Minibinder variants against saccharopine dehydrogenase-like oxidoreductase

The target was saccharopine dehydrogenase-like oxidoreductase from Boreoeutheria, possibly a single domain of it: MATEARPFHLVVLGASGFTGQFVAQEVAREQVVPEQSPRLPWAVAGRSREKLQRVLERAALKLGRPTLPSEVGIIICDITNPASLDEMAKQAAVVLNCVGPYRFYGEPVVKACIENGTSCIDICGEPQAL

The starting binder was: QAEIKSTTLLGEKKTPDRDIYVYRIDLEDGRIKLVIEIIEDGKPYPVVILPPPGFHVTPRIGLQ

This is the structural model for those sequences.
Amino acid sequence: MATEARPFHLVVLGASGFTGQFVAQEVAREQVVPEQSPRLPWAVAGRSREKLQRVLERAALKLGRPTLPSEVGIIICDITNPASLDEMAKQAAVVLNCVGPYRFYGEPVVKACIENGTSCIDICGEPQAL
Amino acid sequence: QAEIKSTTLLGEKKTPDRDIYVYRIDLEDGRIKLVIEIIEDGKPYPVVILPPPGFHVTPRIGLQ
Repeated sequence: MATEARPFHLVVLGASGFTGQFVAQEVAREQVVPEQSPRLPWAVAGRSREKLQRVLERAALKLGRPTLPSEVGIIICDITNPASLDEMAKQAAVVLNCVGPYRFYGEPVVKACIENGTSCIDICGEPQAL
Repeated sequence: QAEIKSTTLLGEKKTPDRDIYVYRIDLEDGRIKLVIEIIEDGKPYPVVILPPPGFHVTPRIGLQ
């Protein structure tokens, strides 16, 4: 059987948002660990290439990995455009949806993922009060 | 290191191309660790997301 090839195992949708930037940093941090696991092809997705690039550059500085922005895919995806959600979902095995609030944006993302055989995980992040 | 309080399988998907397992791990310090394991062609691709101090991530029920 031919293996269906998608370019990415994981896409972080909304990676320029508050929650998404920390999720992207965590995914990037995991990819620093040598040798025990194969490297995971992954991407960040959102409306602004510039903001996504800055997220990757910030992660690169934090982790000491200057090549990180060239190693991570960037997908331009407008969550209000169902076609762009579809195009994003078909490139991924798993989508981490970090776009809030879920009530407004979760269902369109889930629909696109179901239609493309993509698993969707919503991440709701809240900073704790100091 | 925070100790594990509980582990919950949030979802599992098996396809001809890959198997995906998603776990929520609750830590004793109140944080939630998310583990995603993608197995493709017999090779595991684990992803662990552990929020930094002062940040709480709550994974929601998936599309499953």

All structures were computed rather than measured, as was every judgement of whether a mutation helped, harmed or preserved binding.

1. Asp17→Arg changed a binder loop residue that lay against the target's Glu4, acid beside acid. The modelled interaction got stronger, and the variant became the template. Arg17 only grazed target Thr3 and Ala5, but its neighbour Arg18 gained a hydrogen bond to the backbone of Glu4. Relief of charge repulsion probably mattered more than any contact made by the new side chain.

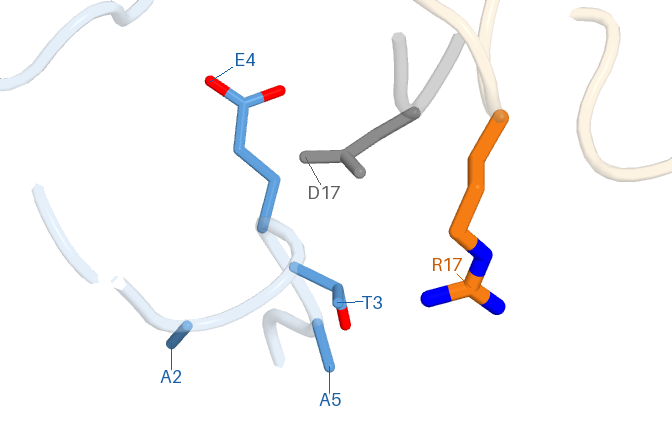
Asp17→Arg near target Thr3, Glu4 and Ala5, with the old side chain gray, the new one orange and target residues blue. The close-ups each come from a single predicted structure, whose polar contacts are dashed; the text follows the consensus of the predictions, so the two can differ.

2. Pro52→Ala replaced a loop proline that rested on target Phe22. The predicted interaction weakened, so proline stayed. Alanine found no lasting contact, and binder His56 and Thr58 lost backbone hydrogen bonds to the target, although Arg60 gained a salt bridge to target Asp122. The rigid proline ring may both cover the aromatic side chain and orient the strand that follows.

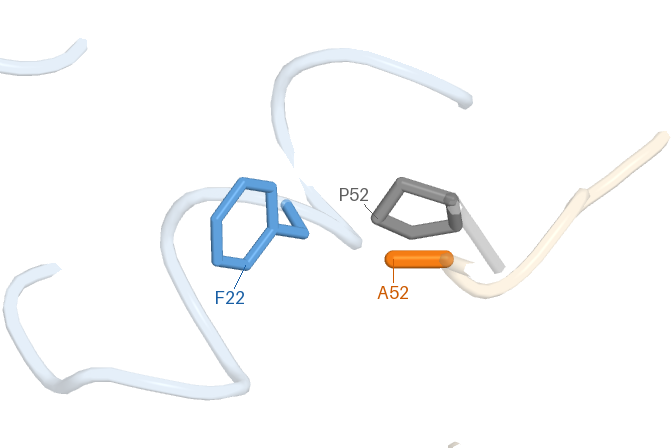
Pro52→Ala beside target Phe22.

3. Ile38→Trp enlarged a residue of the binder's third strand that touched target His9 and Val94. The result was a weaker modelled interaction, and the mutation was dropped. Tryptophan additionally reached target Leu10 and Leu40, but binder Lys13, Arg18 and Ile20 lost their respective contacts with target Gly117, Ala93 and Val94. The bulky indole seemingly won its contacts by displacing neighbouring strands.

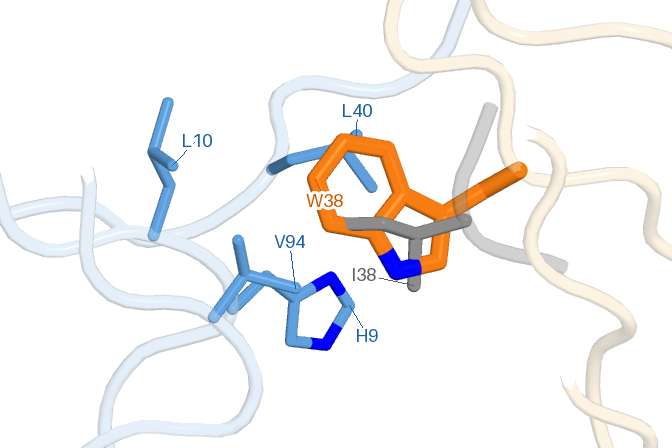
Ile38→Trp among target His9, Leu10, Leu40 and Val94.

4. Val48→Leu lengthened a fourth-strand side chain that lay against Glu30 in a target helix. The computed interaction became far weaker, and valine was retained. The variant could not be placed reliably on the target, so no contacts explained the loss. Valine's β-branched shape suits strands better than leucine's, which may have contributed.

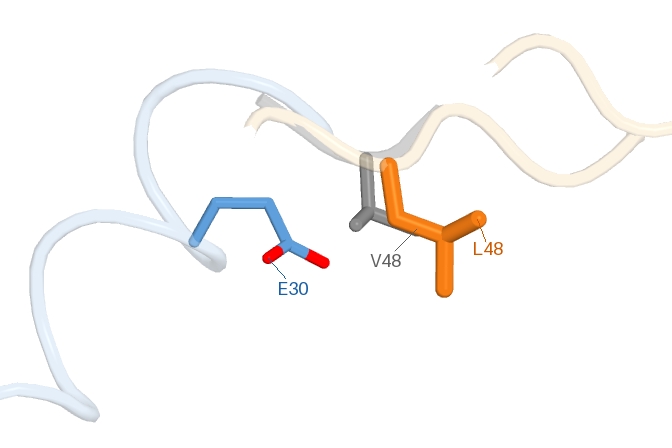
Val48→Leu beside target Glu30.

5. Tyr45→Asn altered a fourth-strand residue that spread across target His9 and the loop from Pro38 to Pro41. This made the modelled interaction far weaker, and the template stood. No trustworthy bound arrangement emerged. A short polar amide was presumably a poor substitute for a broad ring lying over proline and leucine side chains.

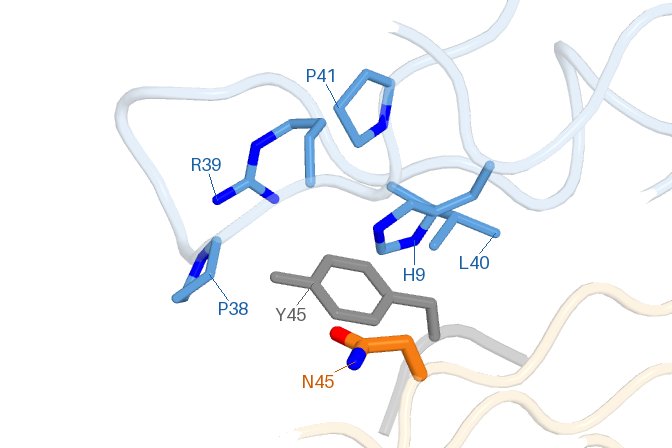
Tyr45→Asn with target His9 and Pro38 to Pro41.

6. Ile61→Ala shortened a fifth-strand residue that touched target Ile121. The predicted interaction strengthened, and the mutation was carried forward. Ala61 met target Ile114 and formed a backbone hydrogen bond with Cys120. The strand pairing also shifted, so that binder His56 bonded to target Cys124 instead of Glu126, and binder Thr58 to target Asp122. The gain probably came from this new register of the whole strand.

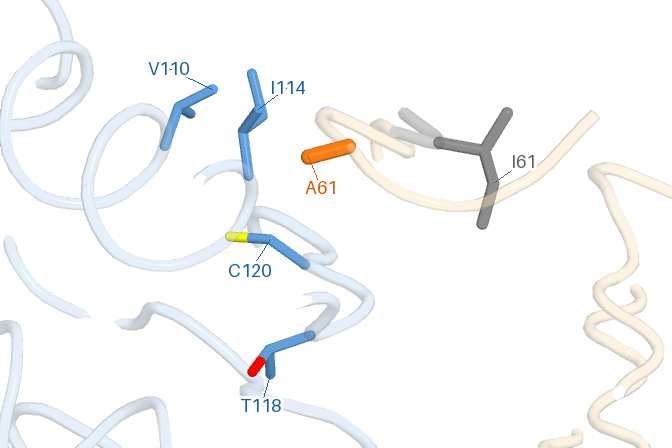
Ile61→Ala near target Val110, Ile114 and Cys120, with the old binder laid onto the new pose.

7. Ile49→Leu moved the branch point of a fourth-strand side chain lying on the target helix at Glu26 and Val27. The modelled interaction got weaker, and isoleucine was kept. Leucine touched the same residues, so the contacts offered little explanation. As at position 48, this strand may prefer a β-branched residue.

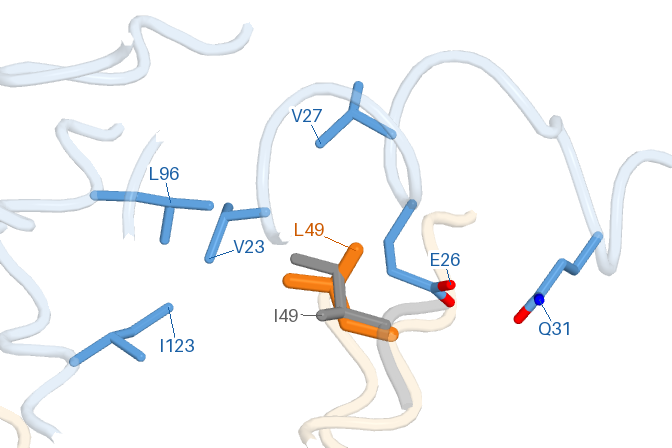
Ile49→Leu near target Val23, Glu26 and Val27.

8. Pro16→Lys put a positive charge at a binder loop position that only brushed target Glu4. The computed interaction was essentially unchanged, and the template kept proline. Lysine remained just as peripheral and formed no salt bridge. An opposite charge nearby apparently offered little without a settled pairing.

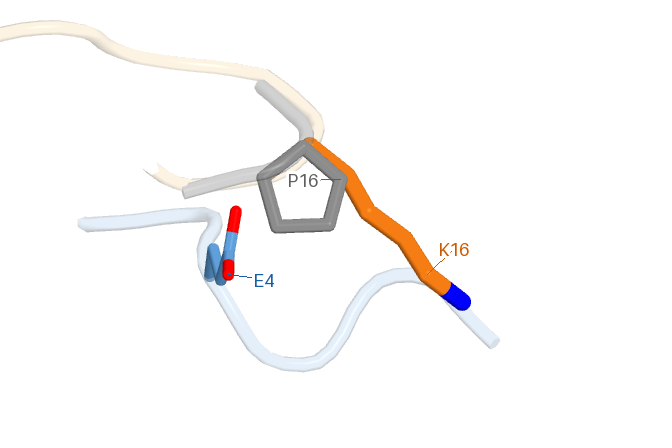
Pro16→Lys near target Glu4.

9. Glu40→Tyr replaced a third-strand residue that was hydrogen-bonded to target His9. A weaker predicted interaction followed, and glutamate stayed. Tyrosine lay against target His9 and Leu40 without that bond, while binder Ile38 lost touch with His9 and binder Arg18 changed hydrogen-bond partners. The large ring may have crowded this corner of the interface.

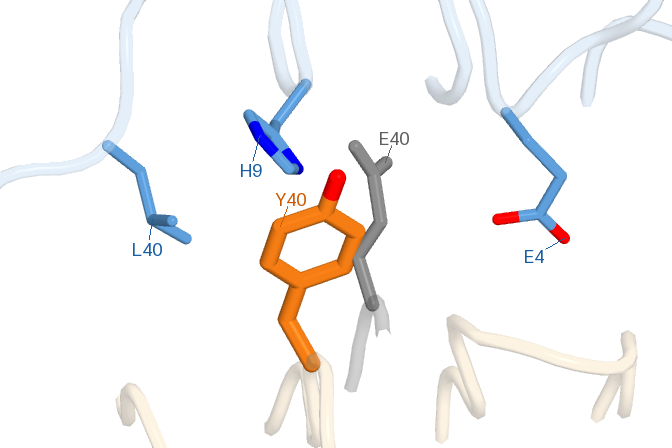
Glu40→Tyr with target Glu4, His9 and Leu40.

10. Glu40→His exchanged the same glutamate, the partner of target His9, for a smaller ring. The modelled interaction held about level, leaving the template as it was. Histidine rested against His9 with no hydrogen bond. That bond therefore seemed dispensable, and tyrosine's bulk became the likelier cause of the loss in step 9.

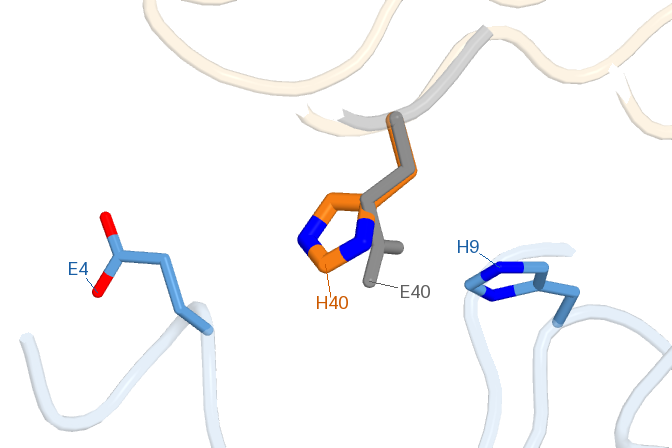
Glu40→His with target Glu4 and His9.

11. Lys13→Glu reversed the charge of a first-strand residue that donated a hydrogen bond to the backbone of target Gly117. The computed interaction got far weaker, and the mutation was discarded. Glutamate bonded to target Ser119 instead, while binder Gly62 lost its own bond to that serine. A carboxylate cannot donate to a backbone carbonyl, so the mutation probably removed one anchor and disturbed another.

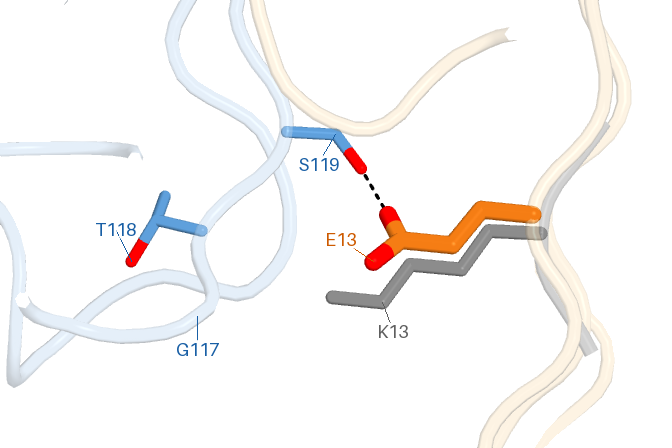
Lys13→Glu beside target Gly117, Thr118 and Ser119.

12. Lys13→Arg placed a different cation at the position bonded to target Gly117. There was no appreciable change in the predicted interaction, and lysine remained. Arginine preserved the hydrogen bond and also leaned on the glycine. Together with step 11, this suggested that the site needed a positively charged donor, with some latitude in its shape.

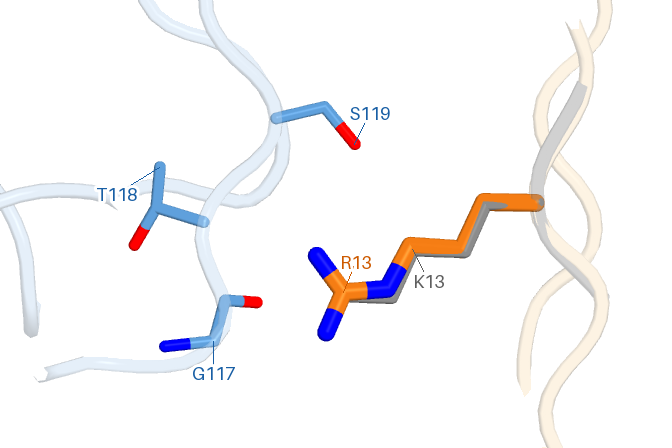
Lys13→Arg beside target Gly117, Thr118 and Ser119.

13. Pro51→Leu changed a residue at the end of the fourth strand that had no persistent contact with the target. The modelled interaction became far stronger, and this variant took over as the template. Leucine bridged Phe22 in a target helix and Ile123 in a target strand. It probably filled a hydrophobic space beyond proline's reach, and easing proline's backbone constraint may also have helped.

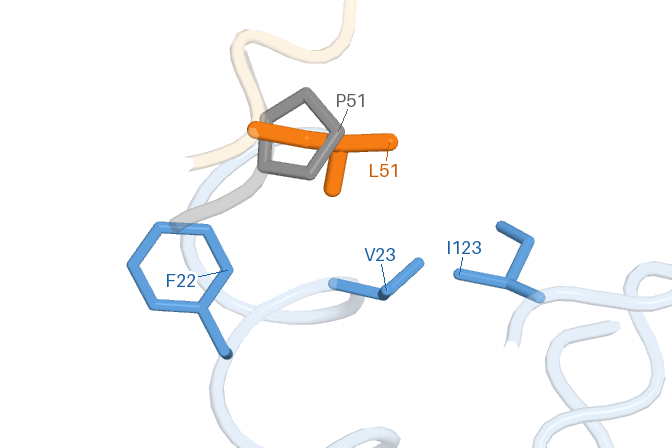
Pro51→Leu among target Phe22, Val23 and Ile123.

14. Phe55→Tyr added a hydroxyl to a fifth-strand ring that touched target Phe22, Cys124 and Gly125. The computed interaction stayed much the same, and the mutation was not adopted. Tyrosine hydrogen-bonded to target Thr19 and reached Ile123, but left Phe22. The new bond may only have repaid the lost aromatic contact and the cost of desolvating the hydroxyl.

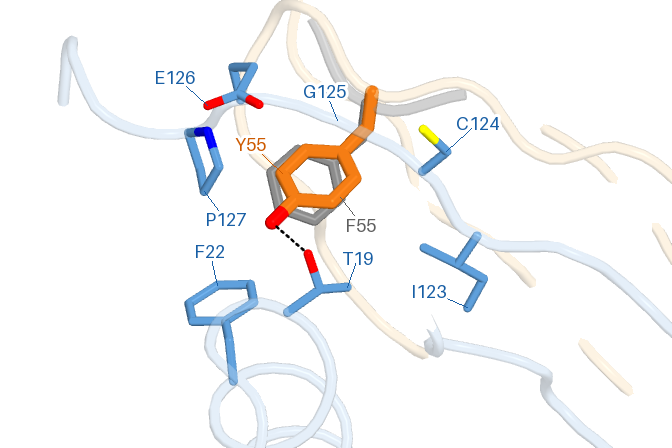
Phe55→Tyr with target Thr19, Phe22 and Ile123 to Pro127.

15. Thr58→Ser removed a methyl group from a fifth-strand residue paired through its backbone with target Asp122. This left the modelled interaction about where it was, and threonine stayed. Serine made the same main-chain hydrogen bond, which suggested that the methyl contributed little.

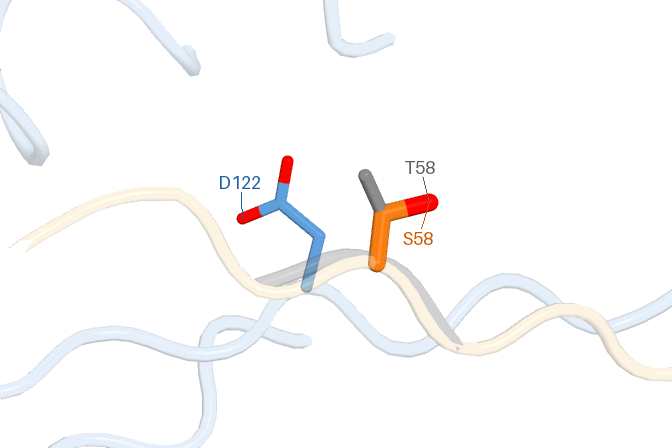
Thr58→Ser beside target Asp122.

16. Tyr45→Ala removed the fourth-strand ring that covered target His9 and Pro38 to Pro41. The predicted interaction weakened, so tyrosine was retained. Alanine reached only target Leu40, and binder Ile38 lost contact with target Val94. Both replacements at position 45 pointed to a need for broad coverage, although the contacts did not show why asparagine had cost more.

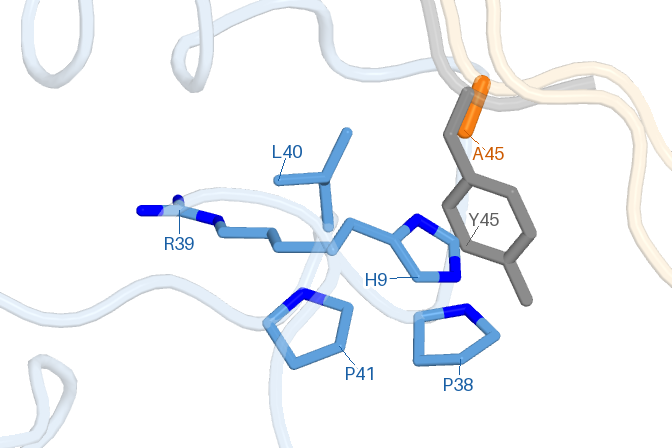
Tyr45→Ala with target His9 and Pro38 to Pro41.

17. Ala61→Val enlarged the fifth-strand residue that touched target Ile114 and paired with Cys120. The modelled interaction was roughly unaltered, and the template kept alanine. Valine preserved both contacts and added packing against target Val110 and Cys120. The shifted strand apparently had room for a slightly larger side chain but gained little from it.

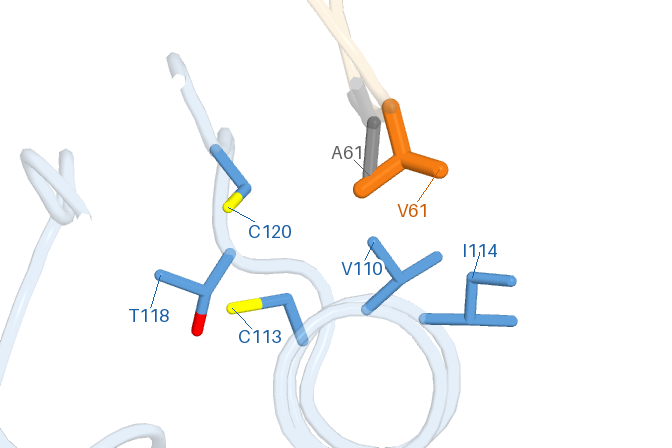
Ala61→Val among target Val110, Ile114 and Cys120.

18. Pro44→Glu introduced an acid at a fourth-strand position that only skimmed target Pro38. The computed interaction neither strengthened nor weakened noticeably, and proline was kept. Glutamate made equally faint contact, as would be expected of a position at the rim of the interface.

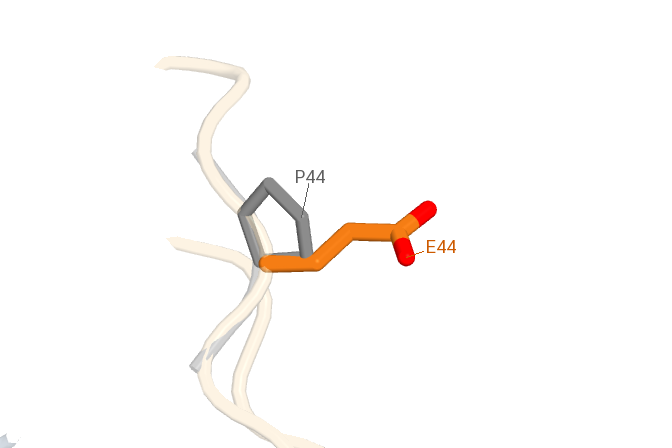
Pro44→Glu, with no target residue close enough to be drawn.

19. His56→Ile changed a fifth-strand residue whose backbone paired with target Cys124. The predicted interaction remained comparable, and the template was unchanged. Isoleucine maintained the same hydrogen bond. As at position 58, recognition seemed to rest on the main chain, here tolerating a quite different side chain.

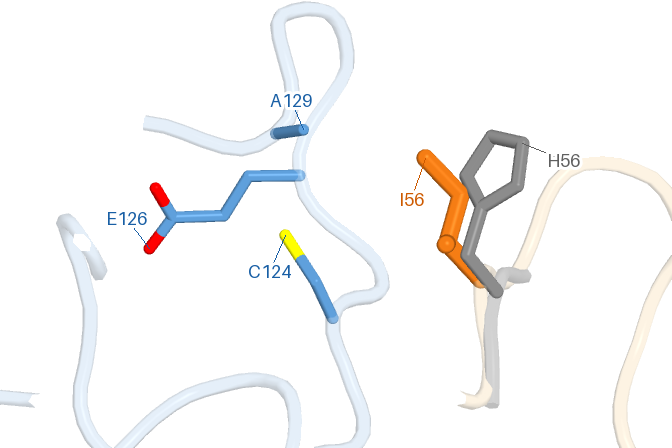
His56→Ile near target Cys124, Glu126 and Ala129.

The best design of the series was Asp17→Arg/Pro51→Leu/Ile61→Ala, with a confidently predicted interface and a far stronger modelled interaction than the starting binder. Its sequence was: QAEIKSTTLLGEKKTPRRDIYVYRIDLEDGRIKLVIEIIEDGKPYPVVILLPPGFHVTPRAGLQ

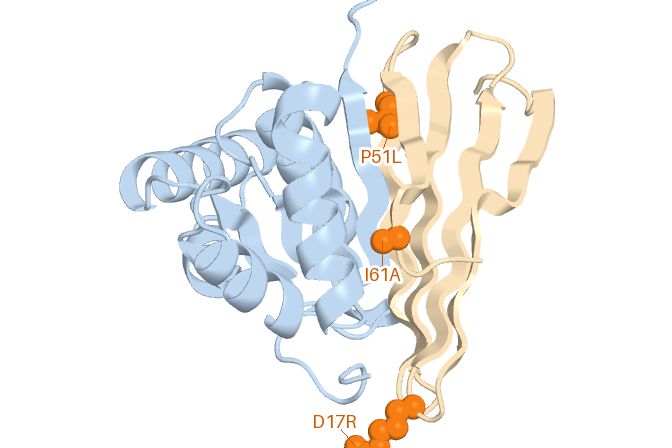
The final complex, with the target pale blue, the binder pale orange and side chains that differ from the start as orange spheres.

The predictions favoured a binder whose fifth strand paired, backbone to backbone, with target Cys120, Asp122 and Cys124. Along that strand, binder position 61 did best with a small nonpolar residue, alanine or valine, while positions 56 and 58 tolerated the substitutions tried and position 55 accepted either phenylalanine or tyrosine. Binder Arg60 formed a salt bridge with target Asp122, and Ile20, Val22, Leu34 and Ile36 covered hydrophobic residues on the target's strands, though none of these was tested by mutation.

Among side chains, the predictions favoured hydrophobic cover for target Phe22 and Ile123, with leucine at binder position 51 giving the largest gain and proline preferred at 52. They also favoured a broad aromatic ring at 45, β-branched residues at 48 and 49, a cationic hydrogen-bond donor at 13, and glutamate or histidine at 40. Peripheral positions 16 and 44 each accepted a charged residue. The features to avoid, on this computed evidence, were acids at 13 or 17, small residues at 45, alanine at 52, leucine at 48 or 49, and large rings at 38 or 40, where added contacts came at the expense of neighbouring ones.